The target is a helix-turn-helix domain-containing protein.

Target sequence: MIVKEPVLKNRIRKIPKSFSWIDHRLVRQRYIESCSHEQSALYLFLVCVADARGLSYYADKSIMKQLNMDMNTLRQARSGLIKNNLIAWQEPIYQVLSLEPRVIPRGSGQMMSLAEVLAGAAGGGR

Starting nanobody, numbered sequentially rather than by an antibody scheme: QVQLQESGGGLVQAGGSLRLSCAASGSISDFYYVGWYRQAPGKQREFVAISMGGNTHYAGSVKGRFTISRDNAKNTVYLQMNSLEPEDTAVYYCNVLSESGNYWGQGTQVTVSA

Modelled complex:
């Protein structure tokens, strides 16, 4: 049995009185693979500042300053998060959205990456 | 279901004032936010003013001239518009977000003549 050990035993974090949360499906269901680095930074910021309903208000200048982004970068990151259905925006209001369930087909309908397809063709042991 | 009805629009000369009203069905104290947006011909709808969490916020183009307020007893949201300019000409829409959805009024026309 393999037991995982913390690297710094005296630095194990605990849940604080005030915290934000992130849905594990962002990674497990590959939402994060659709996000640029700037989109991921914006998403993290919006999660941290949102209220219990996922709502926040921020002017573009404030976000640009806090994330060190220019206006074009902010606009592109915002558009990408909206396109990926991770946030909604109705200026000046942001909403962090609940994640929609992804349909993962079983059997012959299973969605595969190009790398997975190529690994199957090259491997020979299937 | 929330129904919104705007009133108070009209024709006014530059420098004048108007007060828009938005009557809501249901209690406006239950709304996550209430606000005003506007749309000029050939342009996209744009943010004007919003009241959320006890705070108010304004578009830069109207800050200092427009004031959003509300009367919870009458379930009515107001937009006081002072020092009007021809560029303020638009259809003004009341907007609310509630637990049940995002609702818009039918709009009221404001026309500011030079």
């Amino acid at each position: 049995m393999i037991v995982k050990e913390p690297v710094l035993k005296n630095r194990i974090r605990k849940i604080p009185k005030s915290f934000s949360w992130i849905d594990h499906r962002l990674v497990r269901q590959r939402y994060i693979e659709s996000c640029s680095h700037e989109q991921s930074a914006l998403y993290l910021f919006l999660v941290c500042v949102a209220d219990a309903r996922g709502l926040s208000y921020y002017a573009d200048k404030s976000i640009m300053k806090q994330l060190n982004m220019d206006m074009n970068t902010l606009r592109q990151a915002r558009s990408g998060l909206i396109k990926n259905n991770l946030i909604a925006w109705q200026e000046p209001i942001y909403q962090v959205l609940s994640l929609e369930p992804r349909v993962i087909p079983r059997g012959s309908g299973q969605m595969m990456s190009l790398a997975e397809v190529l690994a199957g063709a090259a491997g020979g042991g299937r | 279901q929330v129904q919104l009805q705007e009133s108070g629009g009209g024709l006014v000369q530059a420098g004048g004032s108007l007060r828009l009203s938005c009557a809501a069905s249901g209690s406006i104290s239950d709304f996550y936010y209430v606000g005003w947006y506007r749309q000029a011909p050939g342009k996209q709808r744009e943010f004007v003013a919003i009241s959320m969490g006890g705070n108010t916020h304004y578009a830069g183009s109207v800050k200092g001239r427009f004031t959003i307020s509300r009367d919870n007893a009458k379930n009515t949201v107001y937009l006081q518009m002072n020092s009007l300019e021809p560029e303020d000409t638009a259809v003004y829409y009341c907007n609310v977000l509630s637990e049940s959805g995002n609702y818009w009024g039918q709009g009221t026309q404001v026309t500011v003549s030079a």

Every structure and binding outcome described here is a computational prediction, and none has been measured.

The first mutant, G53→S + H57→Y + N102→S, underperforms the starting nanobody in silico. Originally, binder H57 in CDR2 hydrogen-bonds to and lies against target Y57, binder N102 in CDR3 hydrogen-bonds to target Q90, and binder G53 makes no lasting contact. Serine at 102 may be too short to reach Q90, but the mutant cannot be placed reliably on the target, and no substitution is isolated.

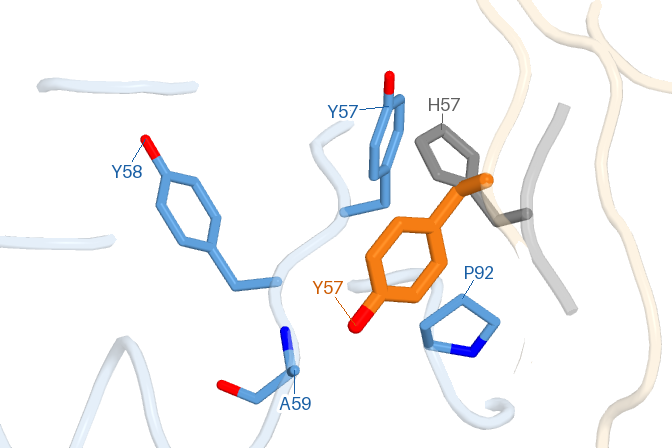
Binder H57→Y near target Y57, Y58, A59 and P92, with the old side chain gray, the new one orange and target residues blue. These views use one predicted model apiece and draw its polar contacts as dashes; a bond that most other predictions lack is treated as absent in the text.

With Y32→F + H57→N + N102→H, computed binding goes down sharply. Binder Y32 in CDR1 rests against target R53 and L55 and hydrogen-bonds to R53. Phenylalanine lacks its hydroxyl, while the other substitutions alter hydrogen-bond partners of target Y57 and Q90. Several polar contacts may therefore suffer together, although the new arrangement is uncertain.

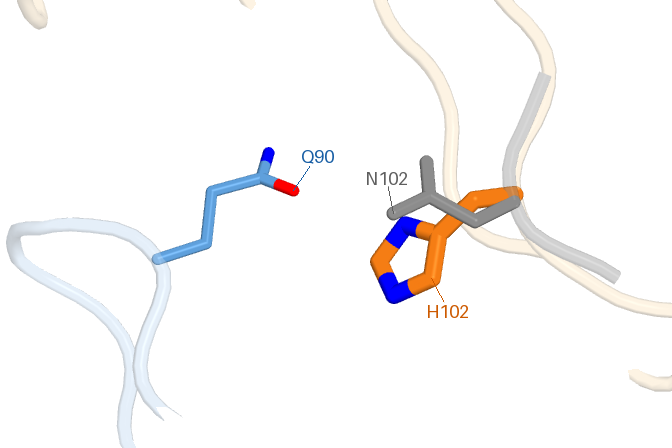
Binder N102→H near target Q90, with the mutant superimposed on the earlier pose.

Y32→R + Y33→W + N102→I is predicted to diminish binding greatly. In the starting design, binder Y33 touches target I93 and, like binder N102, hydrogen-bonds to target Q90. No dependable complex emerges for the mutant. Plausibly, arginine is repelled by target R53, tryptophan crowds the site, or isoleucine leaves Q90 short of a polar partner.

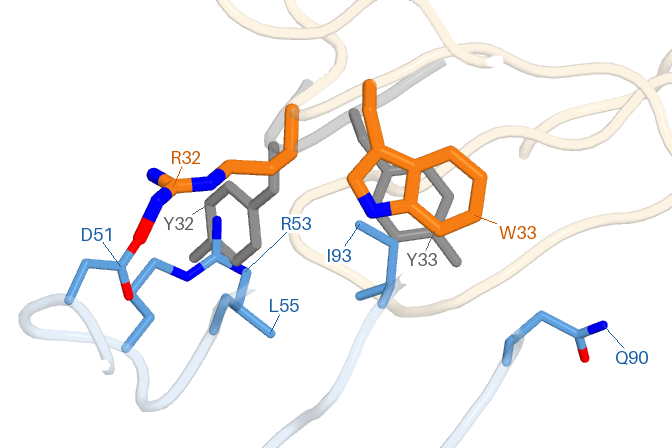
Binder Y32→R + Y33→W with target D51, R53, L55, Q90 and I93.

On its own, Y33→D underperforms by a wide margin in silico. A short, charged side chain replaces the ring that covers target I93 and the hydroxyl that reaches target Q90. The binding mode becomes uncertain, perhaps because burying a carboxylate beside the hydrophobic I93 is costly.

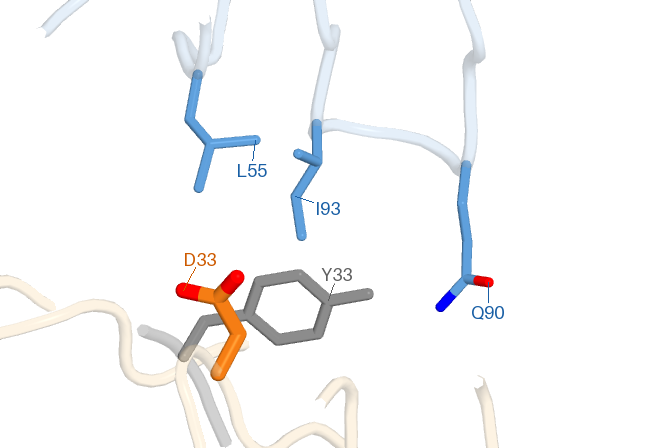
Binder Y33→D with target L55, Q90 and I93.

For M52→L + L97→M + N102→S, computed binding falls steeply. Binder M52 lies against target L55 and S56, and binder L97 in CDR3 also meets L55. Both replacements stay hydrophobic but change shape, while serine may lose the hydrogen bond from binder N102 to target Q90. Without a trustworthy model of the complex, the cause remains open.

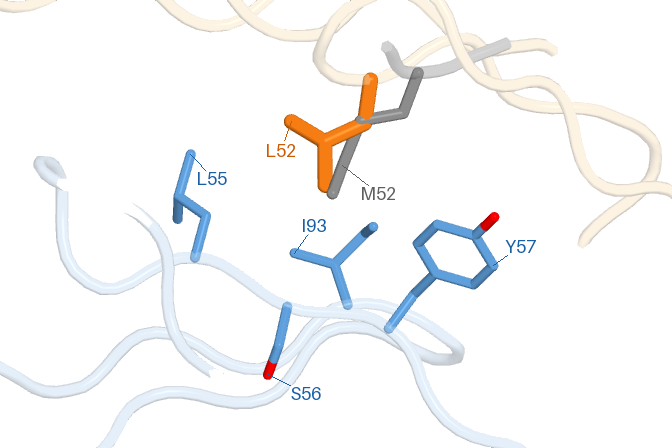
Binder M52→L beside target L55, S56, Y57 and I93.

The mutant M52→I + H57→Y + N102→S is predicted to diminish binding. It introduces a branched side chain near target L55 and S56 and a larger ring near target Y57, and its own contacts are unresolved. It shares H57→Y + N102→S with the first mutant, which casts suspicion on that pair without separating the two.

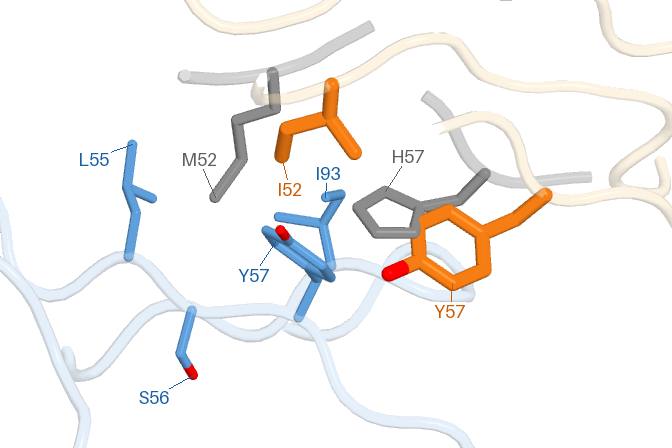
Binder M52→I + H57→Y beside target L55, S56, Y57 and I93.

I50→M leaves computed binding essentially unchanged. Binder I50 in CDR2 sits against target P92 and I93, whereas methionine touches target Y57 and P92. Elsewhere, binder Y33 loses its hydrogen bond to target Q90, and binder L97 no longer meets target L55. The new packing may offset these losses, and the starting nanobody remains the best design so far.

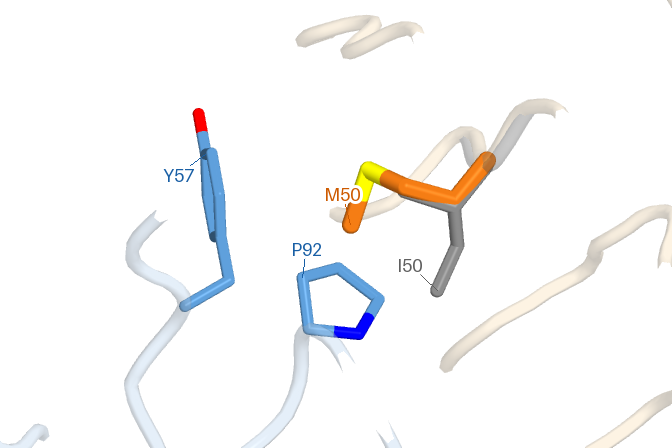
Binder I50→M with target Y57 and P92, the old binder superimposed on the new pose.

Combining Y32→L + Y33→S + N95→G sends computed binding far down. The substitutions remove the CDR1 rings that cover target R53, L55 and I93, along with the CDR3 amide at 95 that hydrogen-bonds to target Q90. Giving up both packing and polar contacts probably explains why the mutant has no well-defined placement.

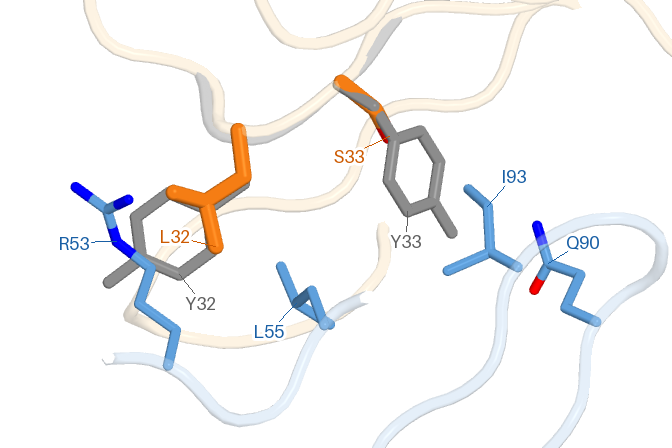
Binder Y32→L + Y33→S overlaid on the earlier pose, with target R53, L55, Q90 and I93.

Y33→T performs about as well as the starting design in silico and is not carried forward. Threonine retains contact with target I93 but forms no hydrogen bond to target Q90, so that bond appears dispensable. The contrast with aspartate suggests that an uncharged side chain with some nonpolar surface matters more here than a ring.

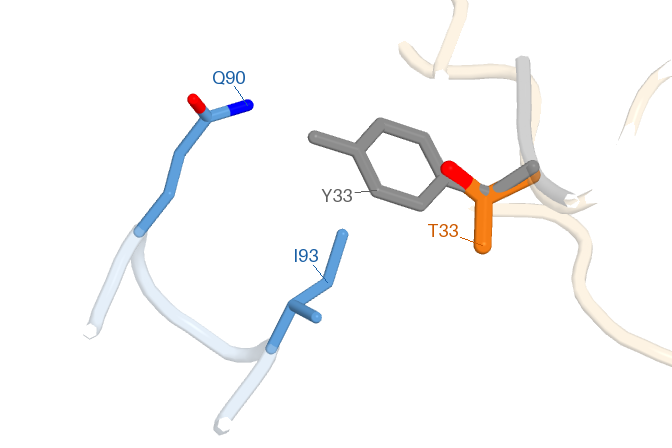
Binder Y33→T next to target Q90 and I93.

The pair Y33→R + I50→R strongly underperforms in silico. Both original residues lean on target I93, and binder I50 also touches target P92. Long, positively charged side chains are probably hard to accommodate on this nonpolar patch, although the prediction does not settle where they lie.

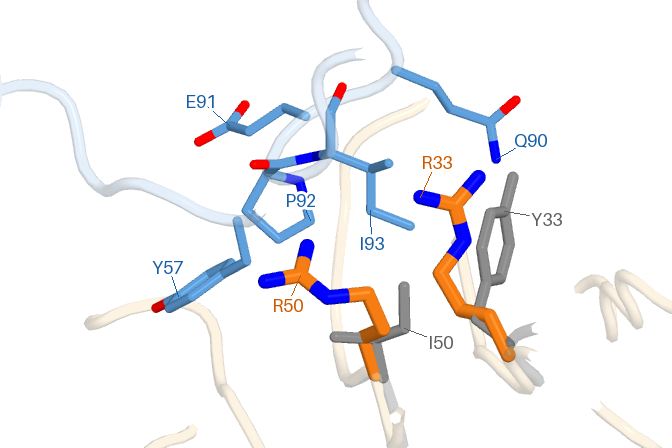
Binder Y33→R + I50→R overlaid on the earlier pose, with target Y57, Q90, E91, P92 and I93.

Y33→L + M52→D + H57→F is predicted to boost binding and becomes the best design so far. Binder F57 gives up histidine's hydrogen bond to target Y57 but spreads across target Y57, Y58, A59 and P92. Binder D52 now hydrogen-bonds to that tyrosine, in place of methionine's packing against target L55 and S56. Binder L33 loses the bond to target Q90 and touches target Y57 as well as I93, while binder I50 loses contact with I93. The gain may reflect better enclosure of target Y57, with a polar partner alongside nonpolar packing, but it cannot be assigned to one substitution.

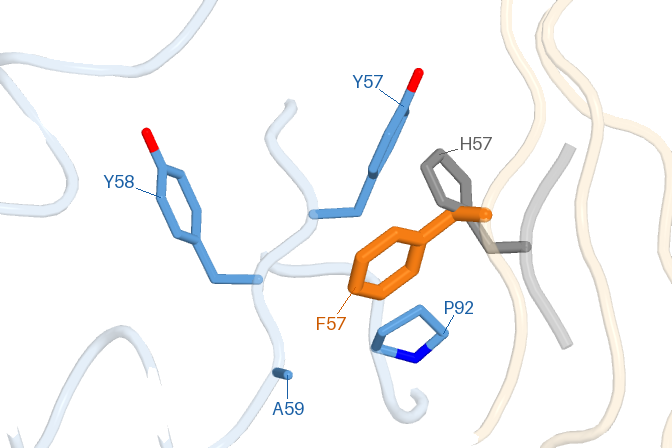
Binder H57→F with target Y57, Y58, A59 and P92.

On this new background, I50→P + N95→V lowers computed binding substantially. Binder I50 lies against target Y57 and P92 in the parent, and proline may distort the backbone supporting it. Valine cannot reproduce the side-chain hydrogen bond from binder N95 to target Q90. Either change could account for the lack of a reliable bound structure.

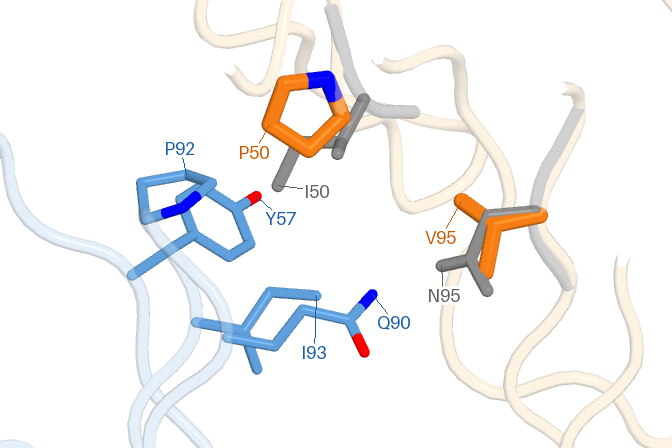
Binder I50→P + N95→V superimposed on the earlier pose, with target Y57, Q90, P92 and I93.

In silico, Y32→L + F57→E underperforms the best design so far. It removes one aromatic ring from target R53 and L55 and another from the patch formed by target Y57, Y58, A59 and P92. Glutamate seems poorly suited to that largely nonpolar patch, but the new contacts are uncertain and leucine may also contribute.

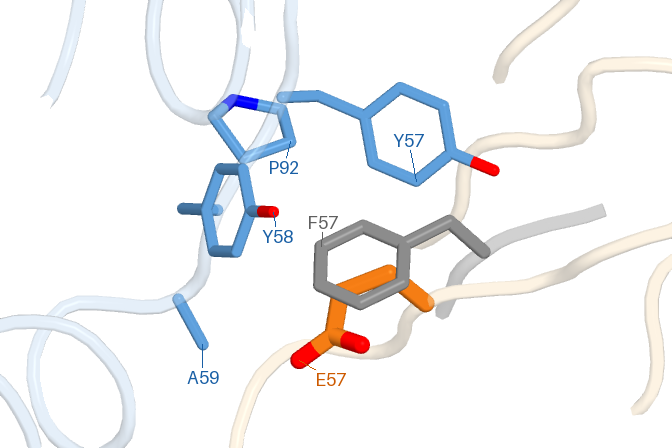
Binder F57→E near target Y57, Y58, A59 and P92.

Computed binding drops heavily with I50→F + D52→V + N55→W. All three binder positions face target Y57: I50 lies against it, D52 hydrogen-bonds to it, and N55 only grazes it. Valine cannot make that bond, and the added rings may overcrowd CDR2, though the modelled complex is too uncertain to confirm this.

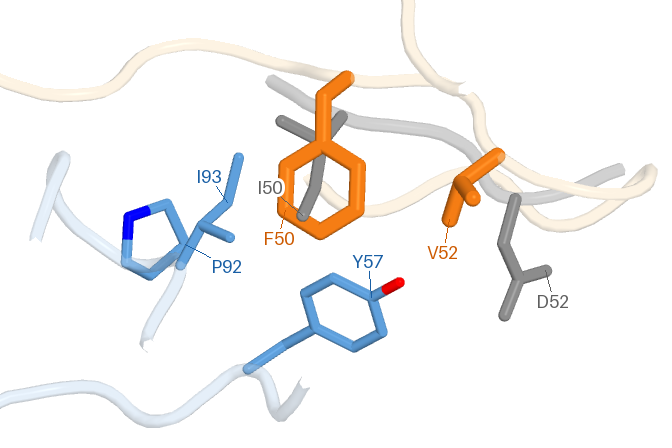
Binder I50→F + D52→V near target Y57, P92 and I93.

With L33→Y + F57→L, computed binding goes up, and both substitutions are carried forward alongside D52. The restored binder Y33 reaches target L55 as well as Y57 and I93, without its original bond to Q90. Binder L57 covers the same target residues as phenylalanine, so those contacts do not require a ring. Binder I50 and L97 also gain contact with target I93, and binder D52 settles against target Y57. Closer packing across the site is a plausible cause, with neither substitution tested alone.

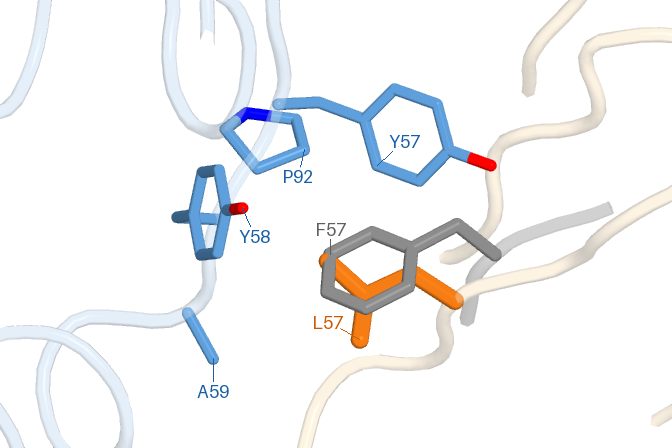
Binder F57→L beside target Y57, Y58, A59 and P92.

The single substitution I50→L outperforms the best design so far in silico and is retained. Leucine touches target Y57, P92 and I93 just as isoleucine does, while binder L57 loses contact with target Y58. These contacts do not explain the gain, though moving the side-chain branch away from the backbone may ease the fit.

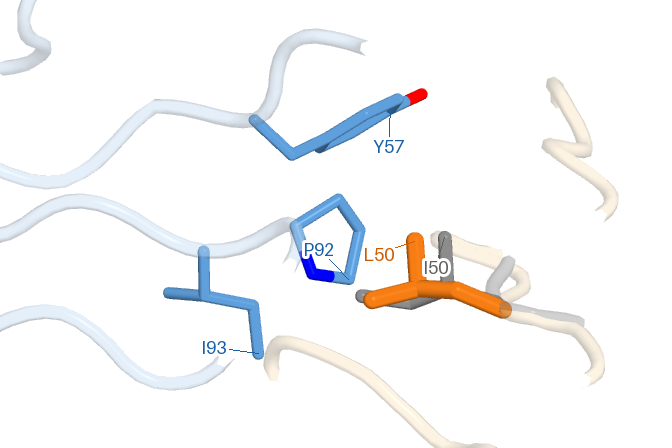
Binder I50→L with target Y57, P92 and I93.

The best design overall thus differs from the start by I50→L + M52→D + H57→L. It far outperforms the starting nanobody in silico, and its interface is predicted with moderate confidence.

Final sequence: QVQLQESGGGLVQAGGSLRLSCAASGSISDFYYVGWYRQAPGKQREFVALSDGGNTLYAGSVKGRFTISRDNAKNTVYLQMNSLEPEDTAVYYCNVLSESGNYWGQGTQVTVSA

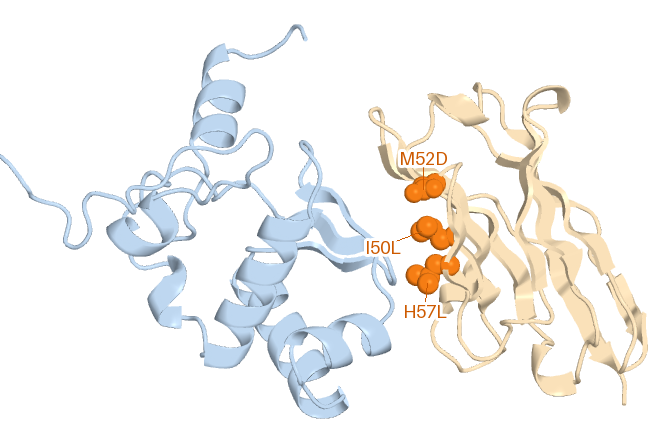
The whole final complex, with the target pale blue, the binder pale orange and side chains that differ from the start as orange spheres.

The predictions favor a binder that covers target L55, Y57 and I93 in the strands, and A59 and P92 in the loops, with well-fitting nonpolar surface. Leucines at binder positions 50, 57 and 97 and tyrosine at 33 provide this. Phenylalanine at 57 also appears in an improved design, and methionine at 50 and threonine at 33 are each tolerated in the starting background. Binder D52 supplies a hydrogen bond to target Y57, while binder Y32 bonds to target R53 and covers L55.

The favored design also surrounds target Q90 with hydrogen bonds from binder Y37, N95 and N102. Framework W104 lies against Q90, and framework F47 against target E91 and P92. These residues and Y37 are never varied, so their importance is inferred from contacts alone.

The predictions argue against aspartate at binder position 33 and, less directly, against other charged residues at 33, 50 or 57 and against proline or a bulky ring at 50. Every mutant that replaces binder Y32, N95 or N102 underperforms in silico. Those substitutions always accompany others, but keeping all three residues is the cautious choice.